An antibody Fv against a Sphingopyxis DUF3088 domain-containing protein

The surface covered by this antibody was a patchwork of loops, helices and strands on a DUF3088 domain-containing protein from Sphingopyxis. Every structure and every binding verdict here came from prediction, not measurement.

The target sequence was: MCMQPMLYLLKPADEDPPVVCPESALVEGLLVYYPAILDAVGVKRIGFARPRPDLVAALGEAYQGAPVLHFPKGAETPADAEATPEGERFLAGPDAIASYFASLGLAGRLAS

The starting antibody was: VH: EVQLQQSGPELVRPGASMKISCKASGYIFILYYMNWVKQSHGKNLEWIGLIRPFDGDTSYNQKFKGKATLTVDKSSSTAYMELLSLTSEDSAVYYCARDNSWDFDYPRLYYWGQGTTLTVSS VL: QAVVTQESALTTSPGETVTLTCRSSTGAVTTSNGANWVQEKPDHLFTGLIGGTSNRIPGVPARFSGSLIGDKAALTITGAQTEDEAIYFCALYIDEQLVFGGGTKLTVL

In silico complex, binder last:
Amino acid sequence: MCMQPMLYLLKPADEDPPVVCPESALVEGLLVYYPAILDAVGVKRIGFARPRPDLVAALGEAYQGAPVLHFPKGAETPADAEATPEGERFLAGPDAIASYFASLGLAGRLAS
Amino acid sequence: EVQLQQSGPELVRPGASMKISCKASGYIFILYYMNWVKQSHGKNLEWIGLIRPFDGDTSYNQKFKGKATLTVDKSSSTAYMELLSLTSEDSAVYYCARDNSWDFDYPRLYYWGQGTTLTVSS
Amino acid sequence: QAVVTQESALTTSPGETVTLTCRSSTGAVTTSNGANWVQEKPDHLFTGLIGGTSNRIPGVPARFSGSLIGDKAALTITGAQTEDEAIYFCALYIDEQLVFGGGTKLTVL
Repeated sequence: MCMQPMLYLLKPADEDPPVVCPESALVEGLLVYYPAILDAVGVKRIGFARPRPDLVAALGEAYQGAPVLHFPKGAETPADAEATPEGERFLAGPDAIASYFASLGLAGRLAS
Repeated sequence: EVQLQQSGPELVRPGASMKISCKASGYIFILYYMNWVKQSHGKNLEWIGLIRPFDGDTSYNQKFKGKATLTVDKSSSTAYMELLSLTSEDSAVYYCARDNSWDFDYPRLYYWGQGTTLTVSS
Repeated sequence: QAVVTQESALTTSPGETVTLTCRSSTGAVTTSNGANWVQEKPDHLFTGLIGGTSNRIPGVPARFSGSLIGDKAALTITGAQTEDEAIYFCALYIDEQLVFGGGTKLTVL
């Protein structure tokens, strides 16, 4: 069975007042506007502060940035996907992720 | 298609100031750091500094503090570098180069402008 | 002040594997230095190849790979092609500064 790509998003920092990752918030907004995205990807909402264990486990210690969309091994990936040394494929940042969803017909493109 | 279009070549006198522009297109300008790089004698590259367009926060190579000032105009998706008190040692080709987005831990100099040649002569 | 050192020139042939290296004066290169590799072709045409030590930038041919070898960052071209003749710069993040090497001129004959 083919696994889905996994979308990693940052939760607000546990501070007073909370600190929000604007790039993760942008992608969260896409999920609200286009809930069909959730049929195509899994979502993990992870802690704001480093270290980020779920990203370390998925991509390695050098690849803890978010938002990121991680593709399963053997999946077809877009031409702009990056690769770790161990061959894990991913899209980094809201532009690349949003463009991917748009290319699948799942979302509109981000205004610039 | 990501593009960085720099302003054209400049010939200036010693002691003048000048501003180089770098107009970005094909991506969300405020989400990515912009670097500036100097190339002397057709080979040597020196990092000048970077700017975060979202809030204008900057970081400079110590060598260029007082020489270079980095700014952005978010409404036109344009980064600027002003060079002050020009001397012949400032004659070089200057590049803008797009870096990583905000939350990423390593430099990724994906896309470069075409370069702006500055000649300082008396 | 950190100095980043590269071979000044290397020569290879089409189909051969060639490795370019990038050394730091401050110590061994690690993933925290975020090694970048950038290609300069004639008329000041700069293109990013590798970021974050080994991360191939979108659209870059698979024959280009980045790694750490011993104390140095490395760019390996597996199956060099004539269009790979260029100058290759590495850049390392050291003490919150991005430091470029002197560049390696690769000739493909």

Numbering ran sequentially along each chain, without an antibody scheme. I'll call antibody residues heavy or light, and all others belong to the target. Each variant was compared with the parent sequence, meaning the best design up to that point.

1. The sequence containing heavy Arg108Tyr was predicted to bind the target more loosely. This mutation in CDR-H3 traded a positive charge for an aromatic ring. Neither version settled into a reliable pose, so contacts could not explain the result, and the arginine stayed.

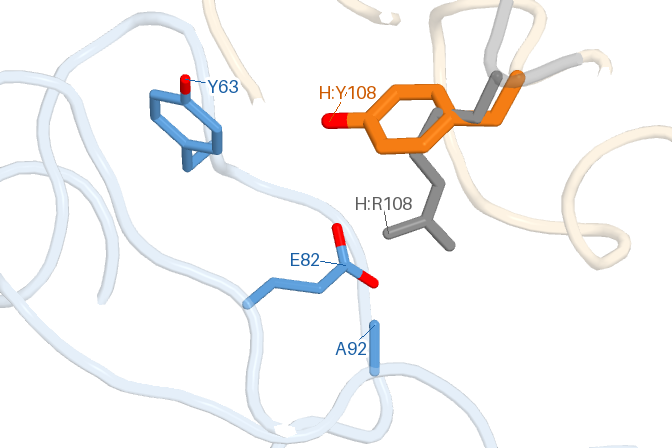
Heavy Arg108Tyr is shown with the old side chain in gray, the new one in orange, and target Tyr63, Glu82 and Ala92 in blue. Each close-up shows one of several predicted models, with close polar atoms joined by dashes; some don't hold up in repeat predictions, and the text doesn't count them.

2. With heavy Arg108Asp, the modelled complex seemed more loosely bound. The charge was now reversed, and again there was no trustworthy pose. Both replacements had removed a long, positive side chain, which suggested that length or charge mattered here. The parent sequence was kept.

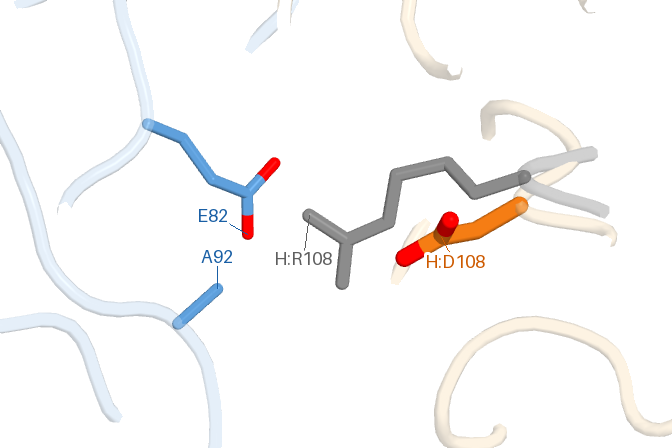
Heavy Arg108Asp is shown with target Glu82 and Ala92.

3. The heavy Phe104Gln variant was classified as affinity-enhancing in the prediction. The antibody now took up a well-defined position, with this CDR-H3 glutamine resting against target Gly65. Glycine leaves the backbone accessible, and a flexible amide may have suited that polar surface better than a bulky ring. This became the parent sequence.

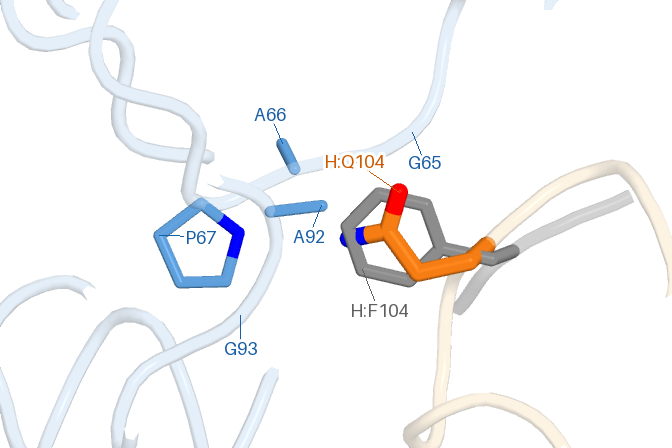
Heavy Phe104Gln is shown with target Gly65, Ala66, Pro67, Ala92 and Gly93.

4. When heavy Asp103Arg, heavy Tyr106Trp and light Ser54Asp were introduced, the computed verdict for binding was severe impairment. In the parent sequence, heavy Asp103 formed salt bridges with target Arg50 and Arg52, heavy Tyr106 lay against Tyr63 and hydrogen-bonded to Glu82, and light Ser54 grazed Ala83. The variant could not be placed reliably and was dropped. Repulsion between arginines was a plausible cause, although no mutation was isolated.

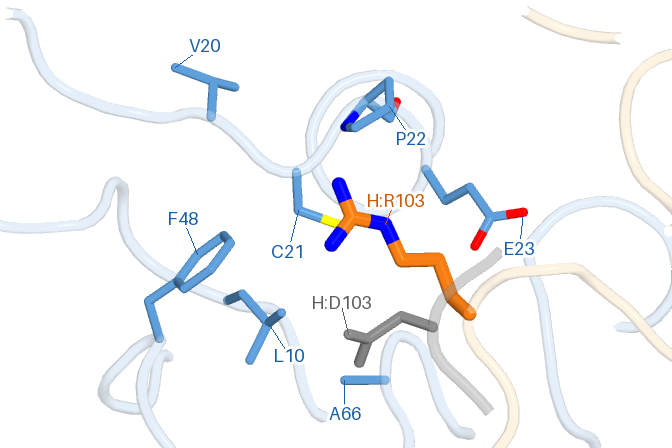
Heavy Asp103Arg, laid onto the earlier design's pose, is shown with target Cys21, Glu23, Phe48 and Ala66.

5. Under heavy Gln104Asn, predicted affinity went down sharply. Where glutamine had rested on target Gly65, asparagine left no dependable pose. The two share an amide and differ by one methylene, so reach probably mattered as well as polarity. Glutamine stayed.

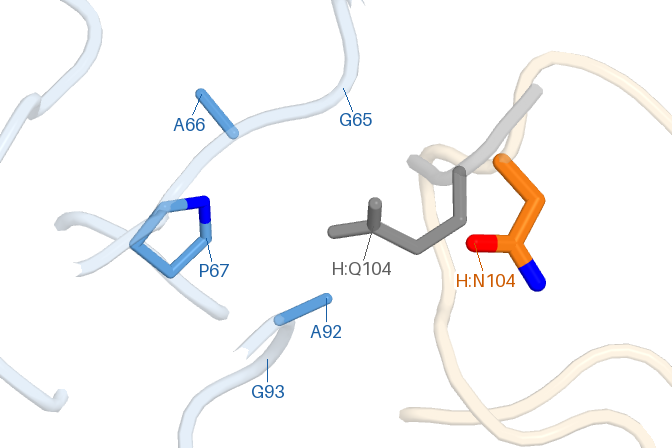
Heavy Gln104Asn is shown with target Gly65, Ala66, Pro67 and Ala92.

6. The sequence containing heavy Trp102Met, heavy Asp105Ala and light Thr31Asn was expected to bind more loosely. The tryptophan had covered target Cys21, Pro22 and Glu23, whereas methionine reached only Pro22. The alanine gave up a salt bridge to Arg50 and hydrogen bonds to the backbone of Gln64 and Gly65. Light position 31 still met Pro85. Either heavy-chain loss could have been responsible, and none of the mutations was kept.

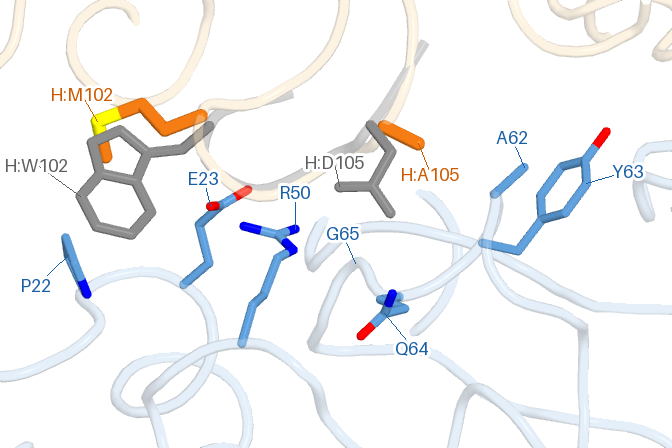
Heavy Trp102Met and Asp105Ala are shown with target Pro22, Glu23, Arg50, Gln64 and Gly65.

7. With heavy Ser101Lys, the modelled complex seemed about as tightly bound. Serine had only brushed target Glu23 and Gly93, while lysine lay against both and hydrogen-bonded to the Ala92 backbone. However, heavy Asp103 lost its backbone hydrogen bond to Arg50, and heavy Gln104 lost its packing against Gly65. Gains and losses perhaps cancelled, and serine stayed.

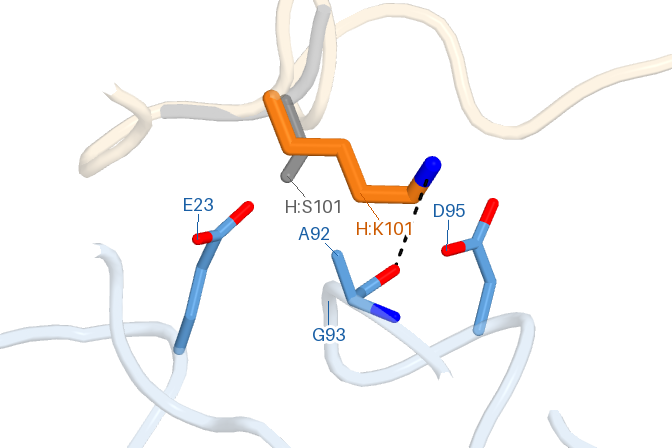
Heavy Ser101Lys is shown with target Glu23, Ala92, Gly93 and Asp95.

8. The heavy Asp103Glu variant was predicted to be affinity-reducing. Glutamate kept the salt bridge to target Arg52 but lost the one to Arg50, along with the aspartate's hydrogen bonds to Ala66. Heavy Tyr106 also lost its bond to Glu82. The same charge on a longer side chain apparently fitted less well, and aspartate was retained.

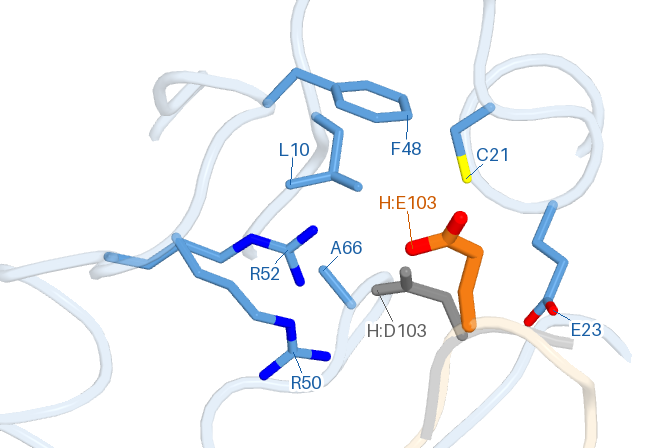
Heavy Asp103Glu is shown with target Cys21, Glu23, Arg50, Arg52 and Ala66.

9. When heavy Asn100Lys and light Thr31Glu were introduced, the computed verdict for binding was improvement. Heavy position 100 made no consistent target contact before or after. In CDR-L1, the glutamate preserved the packing against target Pro85 and added a hydrogen bond to Tyr63. That bond may have helped, but an indirect effect of the lysine could not be excluded. Both mutations were carried forward.

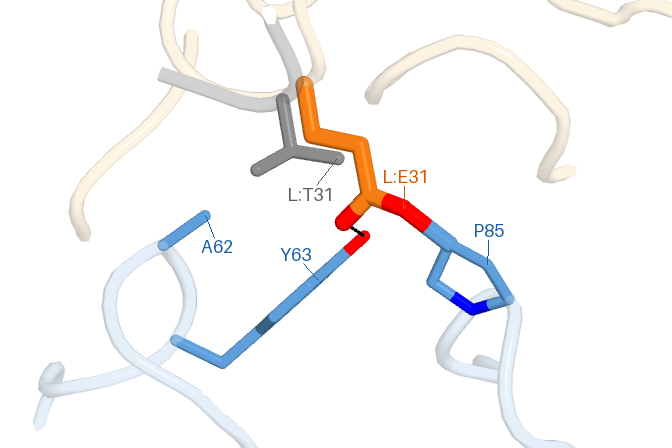
Light Thr31Glu is shown with target Ala62, Tyr63 and Pro85.

10. Under heavy Trp102Ser, predicted affinity went down. Serine added a hydrogen bond to target Glu23 but surrendered the ring's packing across Cys21, Pro22, Glu23 and Phe48. As the methionine variant had also suggested, this patch seemed to favor a broad side chain. Tryptophan stayed.

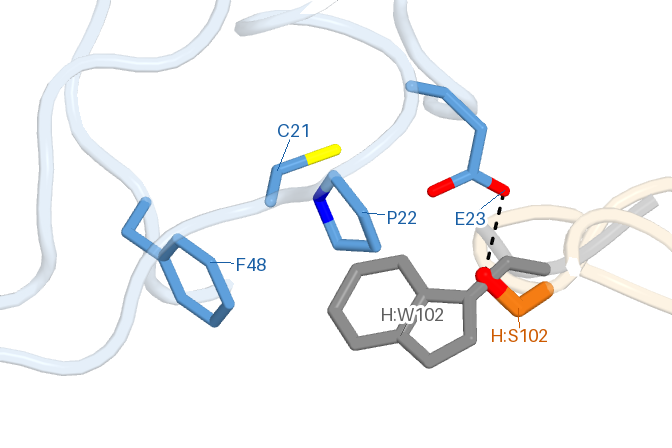
Heavy Trp102Ser is shown with target Cys21, Pro22, Glu23 and Phe48.

11. The sequence containing heavy Leu31Phe was predicted to bind with essentially unchanged tightness. This CDR-H1 leucine had skimmed target Glu23, Leu26 and Pro94, and phenylalanine pressed against all three plus Pro22. The contacts did not explain why fuller packing brought no benefit. The parent sequence stood.

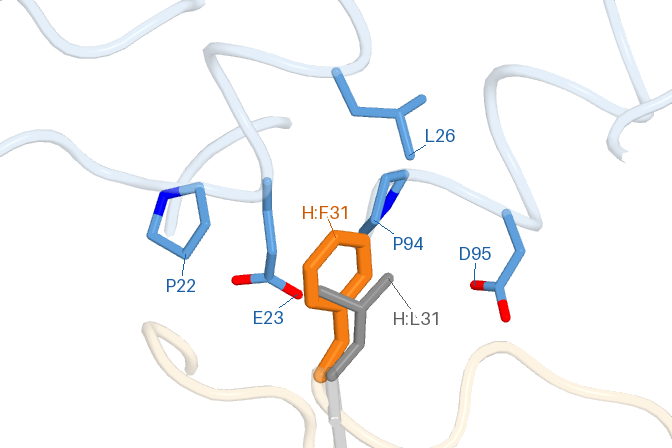
Heavy Leu31Phe is shown with target Pro22, Glu23, Leu26 and Pro94.

12. With light Ser54Val, the modelled complex seemed more tightly bound. The CDR-L2 serine had scarcely reached target Ala83, whereas valine settled against Pro85. A branched hydrocarbon suits proline's nonpolar ring, and this apparently outweighed the loss of the hydrogen bond between light Glu31 and target Tyr63. Valine joined the parent sequence.

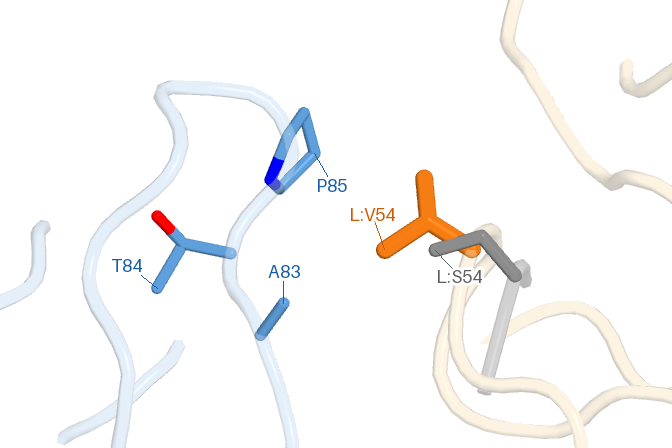
Light Ser54Val is shown with target Ala83, Thr84 and Pro85.

13. The heavy Ile28Arg variant was classified as roughly affinity-neutral in the prediction. This CDR-H1 isoleucine had leaned on target Leu110 and Ser112. Arginine kept the Leu110 contact, formed a salt bridge with Asp95 and hydrogen-bonded to the Ala111 backbone. The cost of stripping water from charged groups may have offset those bonds. The parent sequence was unchanged.

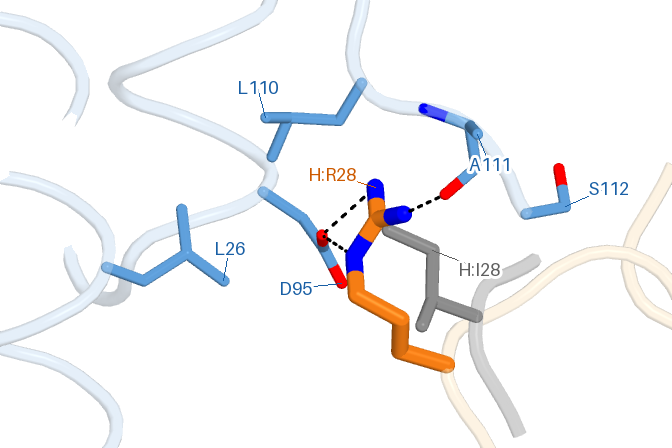
Heavy Ile28Arg is shown with target Asp95, Leu110, Ala111 and Ser112.

14. When heavy Gln104Phe and light Val54Ser were introduced, the computed verdict for binding was severe impairment. Both restored starting residues. Phenylalanine still lay against target Gly65 and Ala92 but could not replace glutamine's hydrogen bond to the Pro67 backbone, and serine lost the contact with Pro85. Their shares could not be separated, though the result agreed with the earlier single mutations. The variant was discarded.

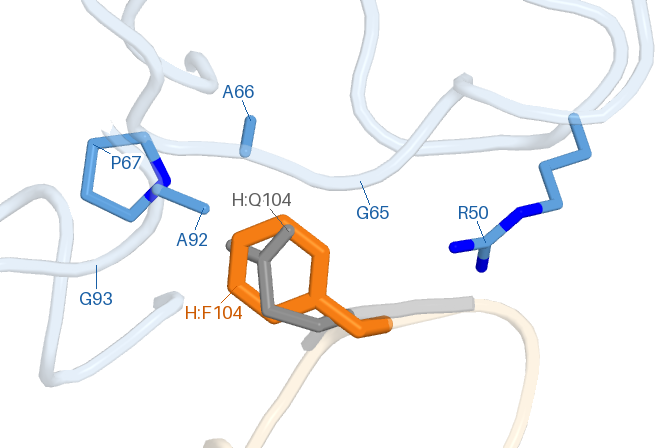
Heavy Gln104Phe is shown with target Gly65, Pro67, Ala92 and Gly93.

15. Under heavy Ile28Arg, heavy Leu31Phe and heavy Tyr106Ile, predicted affinity went up. Arginine again paired with target Asp95, and phenylalanine spread over Pro22, Glu23, Leu26 and Pro94, where leucine had met only Pro94. The new isoleucine kept the packing against Tyr63 but lost the hydrogen bond to Glu82. The first two mutations had each made little difference alone, and the third was never isolated, so the gain could have come from it or from the combination. All three were kept.

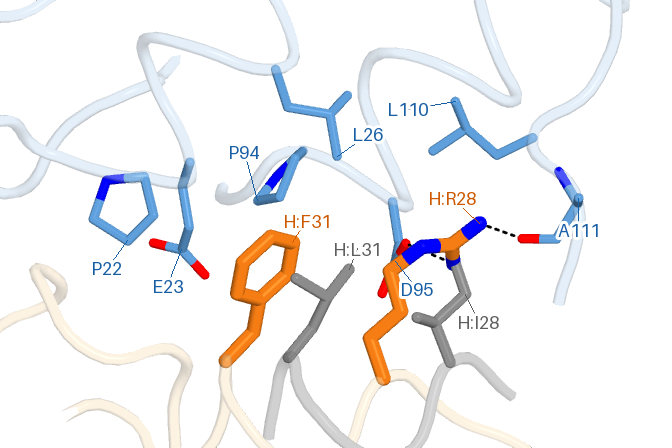
Heavy Ile28Arg and Leu31Phe are shown with target Pro22, Leu26, Pro94, Asp95 and Leu110.

That last variant was the best overall, with a confidently modelled interface and far better predicted binding than the start. It carried heavy Ile28Arg, Leu31Phe, Asn100Lys, Phe104Gln and Tyr106Ile, together with light Thr31Glu and Ser54Val.

Its sequence was: VH: EVQLQQSGPELVRPGASMKISCKASGYRFIFYYMNWVKQSHGKNLEWIGLIRPFDGDTSYNQKFKGKATLTVDKSSSTAYMELLSLTSEDSAVYYCARDKSWDQDIPRLYYWGQGTTLTVSS VL: QAVVTQESALTTSPGETVTLTCRSSTGAVTESNGANWVQEKPDHLFTGLIGGTVNRIPGVPARFSGSLIGDKAALTITGAQTEDEAIYFCALYIDEQLVFGGGTKLTVL

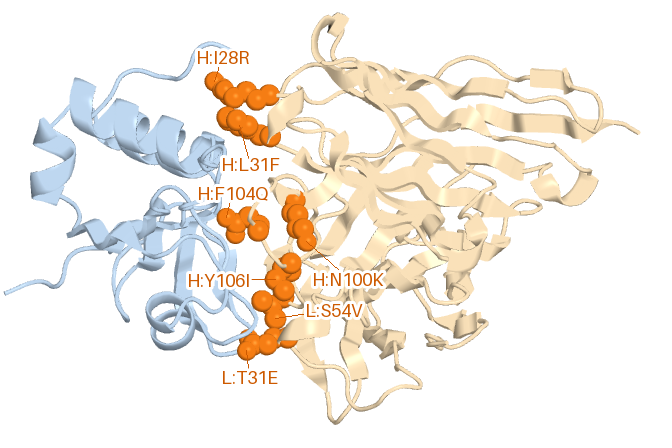
The whole final complex is shown with the target in pale blue, the antibody in pale orange, and side chains that differ from the start as orange spheres.

So what did this target want? The predictions favored an interface centered on CDR-H3. They called for a broad aromatic at heavy 102 over target Pro22 and Phe48, aspartate at heavy 103 to engage both Arg50 and Arg52, and glutamine at heavy 104 to reach the Pro67 backbone. In the final model, heavy Asp105 also paired with Arg50, and heavy Arg108 paired with Glu82, a possible reason why its replacements fared worse.

Around that center, the predictions favored a small hydrophobic residue at light 54 against target Pro85. Heavy Arg28, Phe31, Lys100 and Ile106 and light Glu31 were favored only within combinations, and that glutamate ended up near the like charge of target Glu86. The changes to avoid were shrinking heavy 102, lengthening heavy 103 or reversing its charge, making heavy 104 shorter or aromatic, and removing the positive charge at heavy 108.